Designing an antibody Fv against an archaeal DUF59 domain-containing protein

A tyrosine projects from a helix of the target, an archaeal DUF59 domain-containing protein, offering both an aromatic face and a hydrogen-bonding hydroxyl. The Fv studied here is modelled against it and the neighbouring helices and loops. All structures and outcomes below are computed, and none has been confirmed by experiment.

Target sequence: MATSEQTLQKIKETPYPRPLYAIAIEIKADWKNPSIHAVPYLDVLAVLPSIDSQYGLDSGSTIVVYFLSNALTWRGETARRIKEELNKMLKEVGEIDRVSTSVY

Starting Fv: VH: QVQLQQPGAELVKPGASVKLSCKASGYTFTNSDIHWVKQRPGRGLEWIGRILPLNSKGAYNEKFKSKATLTVDKPSSTAYMALSSLTSADSAVYYCARINLPNPQRIDYWGQGTTLTVSS VL: QAVVTQESALTTSPGETVTLTCRSSTGAVTESHFVNWVQEKPDHLFTGLIGGTSDRLPGVPARFSGSLIGDKAALTITGGQTEDEAIYFCALWYIPYFVFGGGTKLTVL

The two are predicted to dock like this:
Amino acid sequence: MATSEQTLQKIKETPYPRPLYAIAIEIKADWKNPSIHAVPYLDVLAVLPSIDSQYGLDSGSTIVVYFLSNALTWRGETARRIKEELNKMLKEVGEIDRVSTSVY
Amino acid sequence: QVQLQQPGAELVKPGASVKLSCKASGYTFTNSDIHWVKQRPGRGLEWIGRILPLNSKGAYNEKFKSKATLTVDKPSSTAYMALSSLTSADSAVYYCARINLPNPQRIDYWGQGTTLTVSS
Amino acid sequence: QAVVTQESALTTSPGETVTLTCRSSTGAVTESHFVNWVQEKPDHLFTGLIGGTSDRLPGVPARFSGSLIGDKAALTITGGQTEDEAIYFCALWYIPYFVFGGGTKLTVL
């Protein structure tokens, strides 16, 4: 289902920390042809409220790490901003300094 | 060069616990996850669980949830699997294997395995 | 719940092409299963061959290729060699875990 421009604008204006499912909507709006290897993790993000949530026996933080590790080809201003936002969340849970997401 | 170094053998008594090690070298330890696999003759390979060193969180096969505990020590680049309440059914070869996170779809390196013998 | 099924044994000859298959009890095998193929040689020597359905690992000979054929994953060895005699396991990724197939013993005569 396509996300309305009004809904997307509200998501972009949501103050940090944003729910993971809201971030996933913005990712899907920006990354039109996501890597086939990122899609399964993006779909999991789309149903999680926070980085502390559980997906089965996995934590939300692990799903975020897997998504970022498969998002190396996702580029642009929105990509940089969201990757930094997700890395900030990972750092705040106290176990991770940063997931490398740079592609040269 | 990437290596996963495991002790060759462990001999333990029934009812005891053991902590199996998997020392990683040749790469950045937090750029991978570590999977643990059990092999018994005629029973193929059983996936026990995995641990992600980056966040120290594991996921387990339901069959092994009460048997195995996965941990990591980041400063020494070592993954551990603790097995509790050992019985003869736990006698097996245990492997660690890695998936490199920038390409998380591939199990690319295996340890040579630790042969665990649980015997009186 | 998921069971991954492989041929128990196959025989080929040097120079021949052989295809090993890997089936899921839950339905068609897809790219989201991140299919891996692993080779076990004598004395428990495990080597990764293929990941992500078709991506050869570094150093793996070009004669090994991975694909999806119908509802199954496949490992094809084109122009097999005597050193390819081994047990081949497939593994399917069901977030957050792998399920291994039972392994195919490939004999090269």

Numbering is sequential along each chain. At the outset, that tyrosine, target Y66, is met by heavy-chain D33, R50 and L101, while CDR-H2 lies along target T62 and V65. The light chain covers a second patch around target H37, P40, Y41 and Y55. Each round edits the parent sequence, meaning the best design so far, and is judged against it.

1. All told, the heavy-chain K57→Y/A59→D variant is predicted to bind the target far more weakly. In the parent sequence, these CDR-H2 residues lie beside a target loop, the lysine against S59 and the alanine grazing L57 and D58. The variant has no reliable pose. Exchanging a positive charge for a negative one near target D58 may be repulsive, though the added tyrosine bulk could also matter.

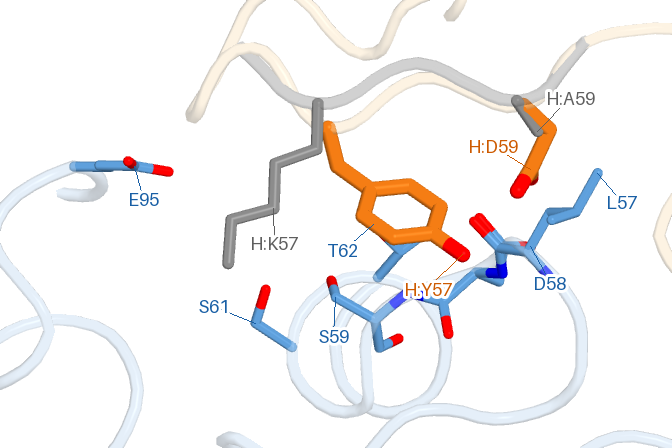
Heavy-chain K57→Y/A59→D laid onto the parent pose near target L57, D58 and S59, with old side chains gray, new ones orange and target residues blue. Here and below, any dashes link polar atoms that lie close in one sampled model; only those that persist from model to model count as bonds in the text.

2. Heavy-chain L54→I/light-chain F34→I is likely a wash for binding. The CDR-H2 isoleucine keeps the leucine's contacts with target V65 and I96 and adds V99. In CDR-L1, the phenylalanine rests against target H37, P40 and Y41, whereas its smaller replacement only brushes Y41. Either both edits are tolerated or a gain offsets a loss, and neither is kept.

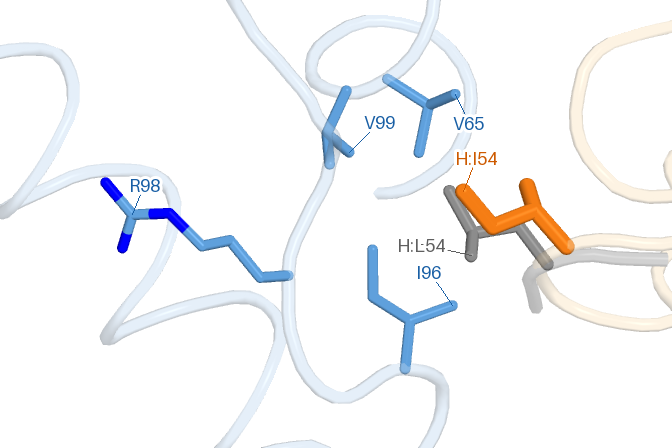
Heavy-chain L54→I beside target V65, I96 and V99.

3. Predicted affinity for the heavy-chain L52→F/L54→V variant goes down sharply. The two CDR-H2 leucines normally flank target V65, the first also reaching T62 and the second I96. No dependable pose emerges for the variant. Enlarging one side chain while shortening the other may spoil the fit against the helix, although both remain hydrophobic.

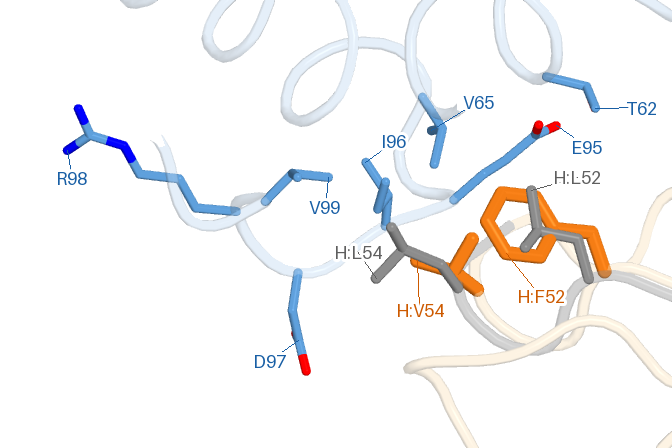
Heavy-chain L52→F/L54→V near target T62, V65 and I96.

4. The binder bearing heavy-chain L52→V/L101→D is expected to engage the target much less tightly than the parent sequence does. Its placement is again uncertain. Valine shortens the reach toward target T62 and V65, and aspartate puts a charge where a CDR-H3 leucine lies against target Y66. Both edits plausibly weaken nonpolar packing along the same helix.

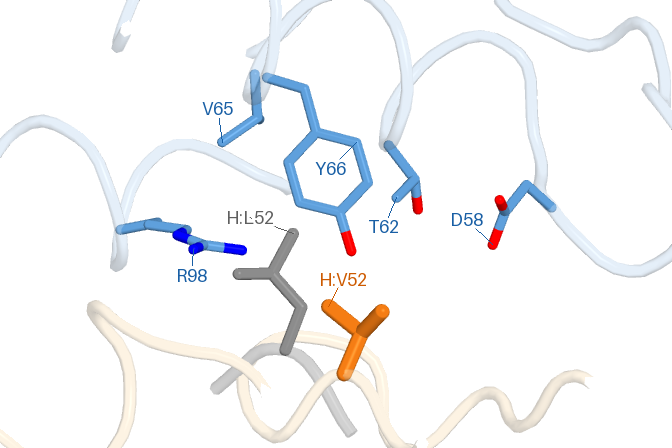
Heavy-chain L52→V near target T62, V65 and Y66.

5. Should heavy-chain N103→G/light-chain V35→A be adopted, the target is predicted to be held far more tightly. Neither original residue makes a lasting contact, nor does the new alanine. The glycine, however, hydrogen-bonds through its backbone to the backbone of target S69 and to N70, and light-chain S32 now meets target P40. Glycine's flexibility may let CDR-H3 settle against the helix, although an indirect contribution from the alanine cannot be excluded. This variant becomes the parent sequence.

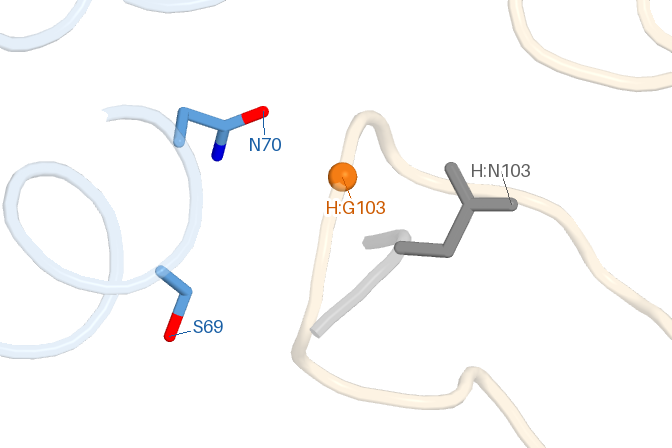
Heavy-chain N103→G beside target S69 and N70.

6. All told, the heavy-chain N55→T/P102→E variant binds the target more weakly in the model. The CDR-H2 asparagine hydrogen-bonds to target S61 and T62, while the shorter threonine only skims the surface. The CDR-H3 glutamate lies against target L72, which the proline merely grazes. Packing also lapses between heavy-chain D33 and target Y66, and between light-chain F34 and target P40, so the cost may be spread across the interface.

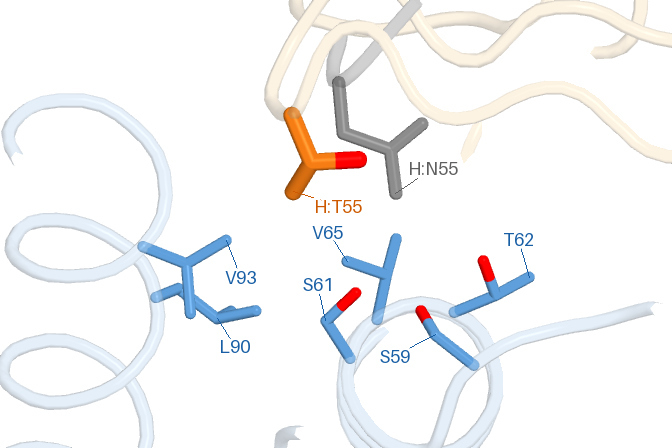
Heavy-chain N55→T near target S61, T62 and V65.

7. Heavy-chain A59→T/L101→Y is likely a large setback for binding. The threonine keeps the alanine's contact with target L57 and adds a hydrogen bond to D58. The tyrosine covers target V65 and Y66, as the leucine does, and extends to S69. These richer contacts do not explain the outcome, and they caution against equating a fuller interface with a better one.

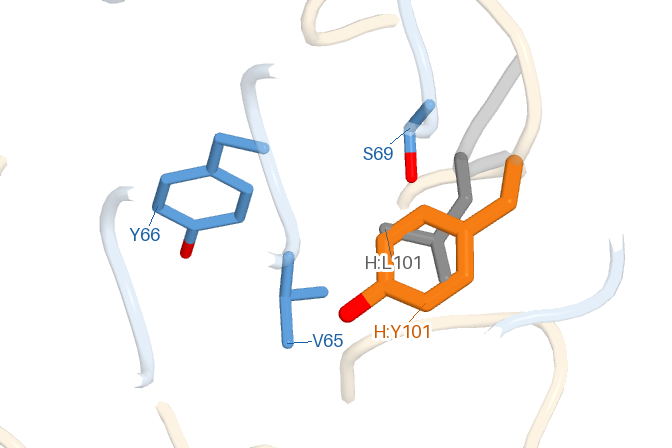
Heavy-chain L101→Y against target V65, Y66 and S69.

8. Predicted affinity for the heavy-chain D33→R/R50→L variant falls steeply. In the parent sequence, the CDR-H1 aspartate and CDR-H2 arginine both hydrogen-bond to target Y66, and the arginine forms a salt bridge with target D58. The variant cannot be placed with confidence. Leucine can make neither polar interaction, and the new arginine reverses the charge beside the tyrosine, so the pair probably dismantles this network.

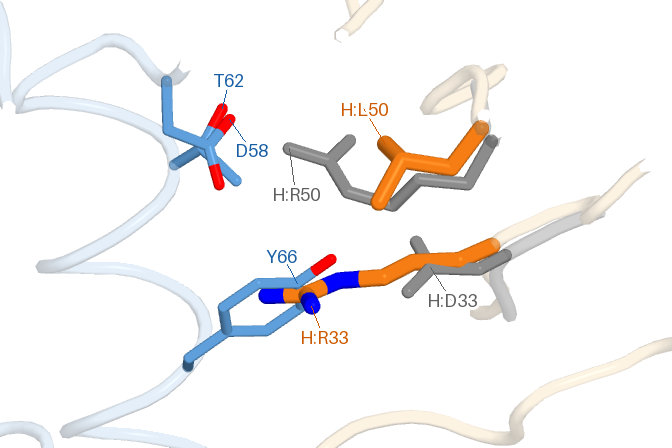
Heavy-chain D33→R/R50→L laid onto the parent pose near target D58, T62 and Y66.

9. The binder bearing heavy-chain N55→L/light-chain S32→V is modelled to engage the target about as tightly as the parent sequence does. Leucine trades the asparagine's hydrogen bonds for packing against target S61, V65 and I96. The CDR-L1 valine retains target P40 and adds I36, though light-chain F34 loses P40. Nonpolar contact can apparently stand in for those hydrogen bonds, but the edits are not kept.

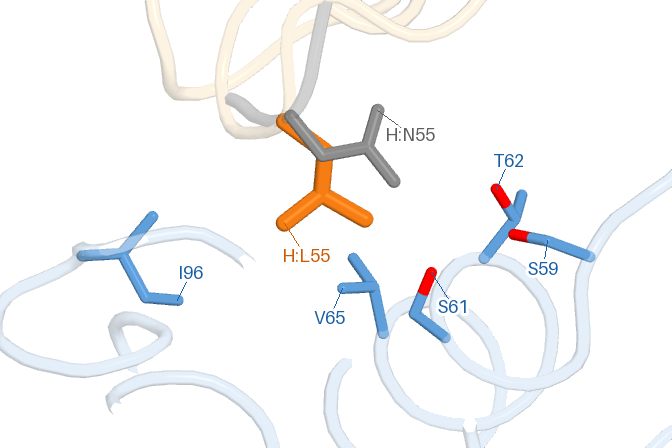
Heavy-chain N55→L beside target S61, V65 and I96.

10. Should heavy-chain P102→E/light-chain F34→Y be adopted, the target is expected to be held more tightly. The tyrosine gives up the phenylalanine's packing with target P40 and Y41, but its hydroxyl allows a hydrogen bond to H37. The glutamate, like the proline, only brushes target S69 and L72. The backbone of heavy-chain L101 gains a hydrogen bond to target N70, while heavy-chain N55 loses its bonds to target S61 and T62, and heavy-chain R50 its bond to target Y66. The H37 bond is a plausible source of the gain, but neither edit is tested alone. Both enter the parent sequence.

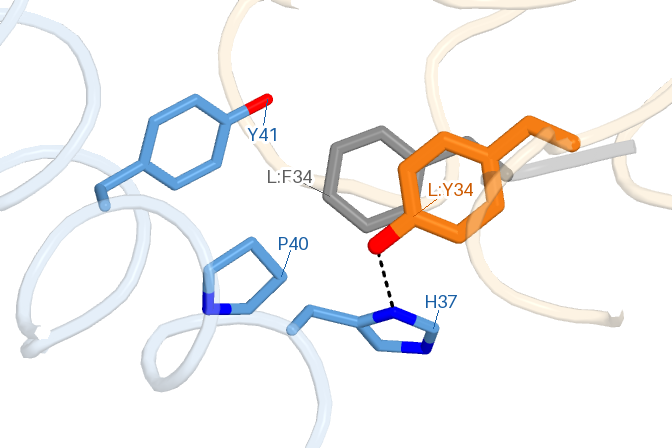
Light-chain F34→Y beside target H37, P40 and Y41.

11. All told, the heavy-chain P104→E/light-chain I95→T variant is predicted to bind the target much more weakly. Glutamate preserves the CDR-H3 proline's contact with target H37, though not its rigidity. The CDR-L3 isoleucine nestles among target P40, Y41 and Y55, whereas threonine makes no persistent contact. Heavy-chain Q105 also loses its hydrogen bond to target Y41. A smaller, polar side chain seems ill suited to this cluster of rings.

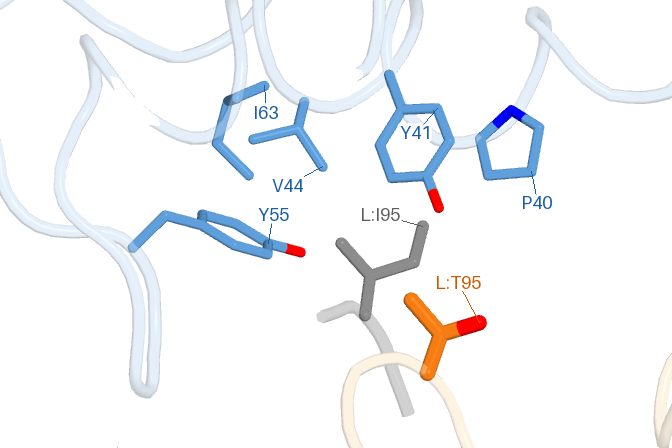
Light-chain I95→T near target P40, Y41 and Y55.

12. Heavy-chain L54→I/light-chain I95→P is likely a setback for binding. The heavy-chain isoleucine meets target V65 just as leucine does. Proline retains target Y41 but no longer reaches P40 or Y55, and heavy-chain Q105 again loses its bond to Y41. Because heavy-chain L54→I belongs to a neutral pair in round 2, the proline is the likelier cause.

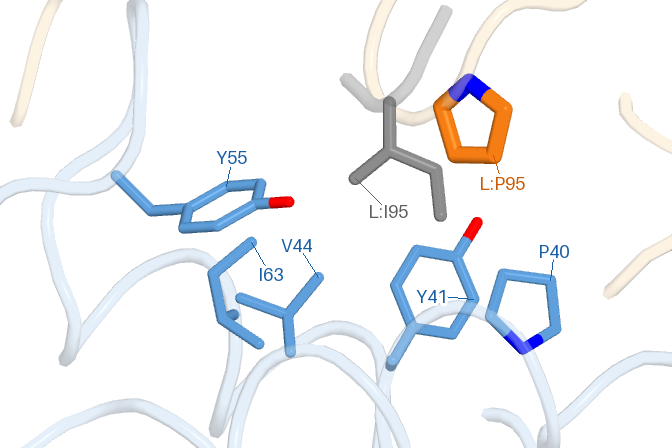
Light-chain I95→P near target P40, Y41 and Y55.

13. Predicted affinity for the heavy-chain R50→W/N55→L variant drops markedly, and no credible pose is found. The asparagine by now only skims target S61 and V65, and leucine is tolerated there in round 9. Suspicion therefore falls on the bulky, neutral tryptophan, which cannot reproduce the arginine's salt bridge with target D58.

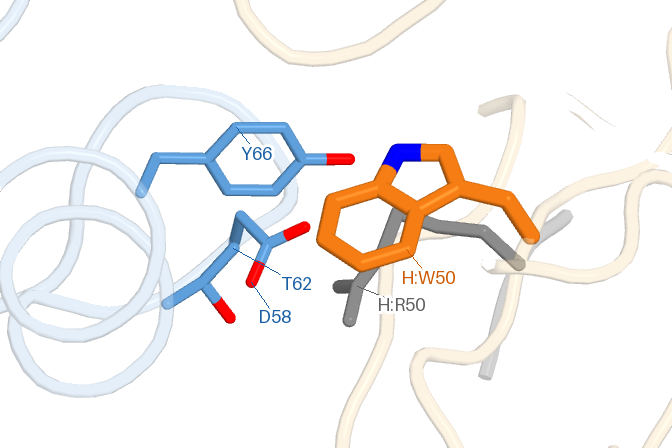
Heavy-chain R50→W laid onto the parent pose near target D58, T62 and Y66.

14. The binder bearing heavy-chain E102→K/Q105→P is computed to engage the target far less tightly than the parent sequence does. Lysine, like glutamate, stays at the fringe near target S69 and N70. The glutamine links the two patches, hydrogen-bonding to target Y41 and lying against Y66, whereas proline only grazes Y41. Losing that link may be the main cost, though charge reversal or a stiffer CDR-H3 could contribute.

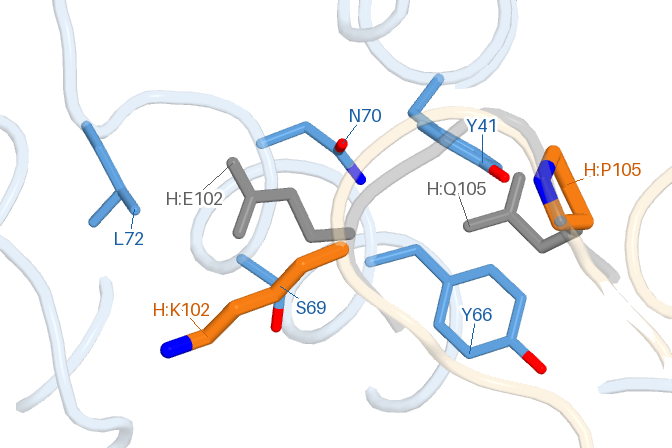
Heavy-chain E102→K/Q105→P near target Y41, Y66, S69 and N70.

15. Should heavy-chain R50→F/A59→G be adopted, the target is predicted to be held more weakly. Phenylalanine rests against target D58 and T62 but forms no salt bridge. Glycine gives up the alanine's contact with target D58 and only brushes L57. The ring may recover some packing, but it seems an incomplete substitute for charge.

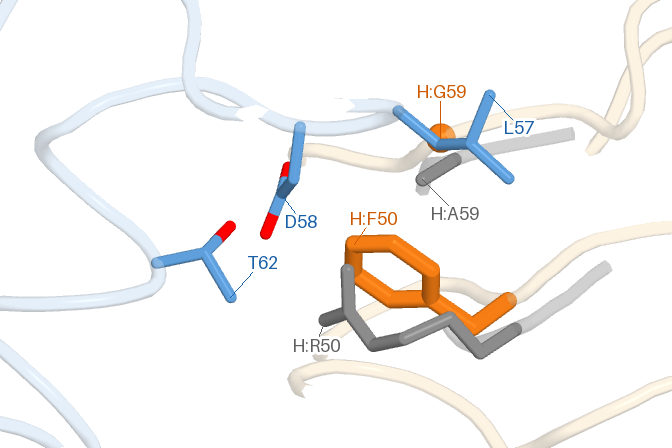
Heavy-chain R50→F/A59→G near target L57, D58 and T62.

16. All told, the light-chain Y34→W/W93→V variant binds the target far more weakly in the model. The new tryptophan moves onto target P40 and Y41, forfeiting the bond to H37. The original CDR-L3 tryptophan hydrogen-bonds to target Y41 and lies against Y66, while valine, short and without a donor, has no stable contact. Either loss could account for the decline.

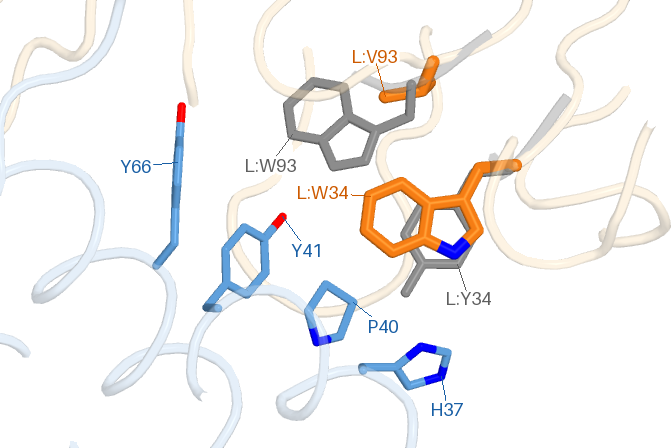
Light-chain Y34→W/W93→V near target H37, P40, Y41 and Y66.

17. Light-chain Y34→W/I95→N is likely a major setback for binding. Tryptophan again loses target H37 and here only grazes Y41. Asparagine keeps none of the isoleucine's contacts with target P40, Y41 and Y55, and light-chain W93 loses its bond to target Y41. As in round 11, a polar residue appears to leave this hydrophobic patch uncovered.

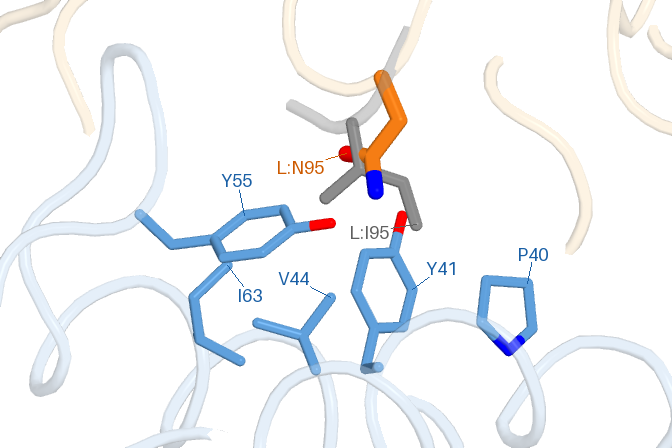
Light-chain I95→N near target P40, Y41 and Y55.

18. Predicted affinity for the heavy-chain D33→T/R50→M variant goes down substantially. The aspartate's hydrogen bond to target Y66 and the arginine's salt bridge with target D58 both disappear, and each replacement makes only glancing contact with Y66. Methionine offers much of arginine's length without its charge, which suggests that filling the space is not enough.

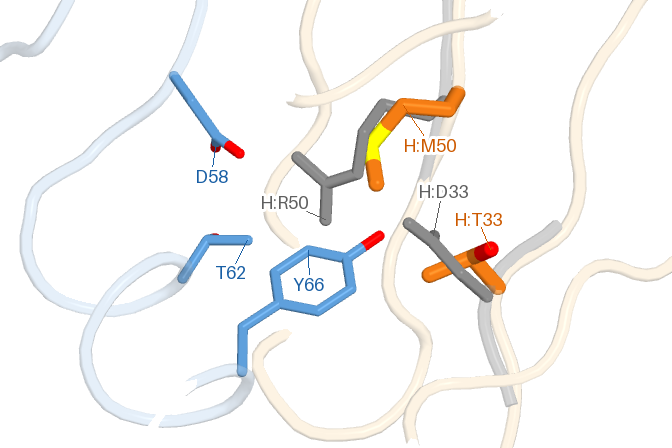
Heavy-chain D33→T/R50→M near target D58, T62 and Y66.

The best design overall comes from round 10 and carries heavy-chain P102→E/N103→G and light-chain F34→Y/V35→A. It has a confidently modelled interface and is predicted to bind far more strongly than the starting Fv.

Final Fv: VH: QVQLQQPGAELVKPGASVKLSCKASGYTFTNSDIHWVKQRPGRGLEWIGRILPLNSKGAYNEKFKSKATLTVDKPSSTAYMALSSLTSADSAVYYCARINLEGPQRIDYWGQGTTLTVSS VL: QAVVTQESALTTSPGETVTLTCRSSTGAVTESHYANWVQEKPDHLFTGLIGGTSDRLPGVPARFSGSLIGDKAALTITGGQTEDEAIYFCALWYIPYFVFGGGTKLTVL

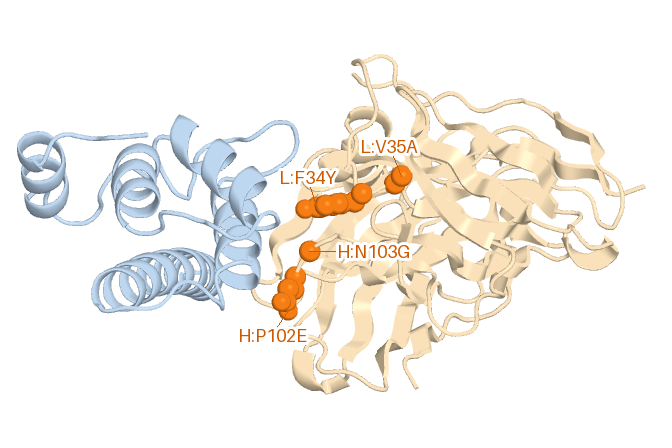
The final complex, with the target pale blue, the binder pale orange and the side chains that differ from the start as orange spheres.

Because every round pairs two edits, the needs of single positions remain inferences. Around target Y66 and D58, the predictions favor an aspartate at heavy-chain 33 to accept a hydrogen bond and an arginine at heavy-chain 50 to form a salt bridge. Along target V65 and Y66, they favor medium aliphatic side chains, with leucine at heavy-chain 52 and 101 and leucine or isoleucine at 54. Glycine at heavy-chain 103 appears to let the backbone reach target N70. Heavy-chain Q105 and light-chain W93 each span target Y41 and Y66, a role that suits long side chains able to hydrogen-bond. Light-chain 95 is best served by isoleucine against target P40, Y41 and Y55, and light-chain 34 by tyrosine bonded to target H37. Heavy-chain K57, which pairs with target D97 in the final model, and the small A59 are best retained, while heavy-chain 55 and light-chain 32 seem more permissive.

The predictions disfavor neutral residues at heavy-chain 50, polar residues or proline at light-chain 95, tryptophan at light-chain 34, an added negative charge beside target D58, and aromatic rings in place of heavy-chain L52 or L101.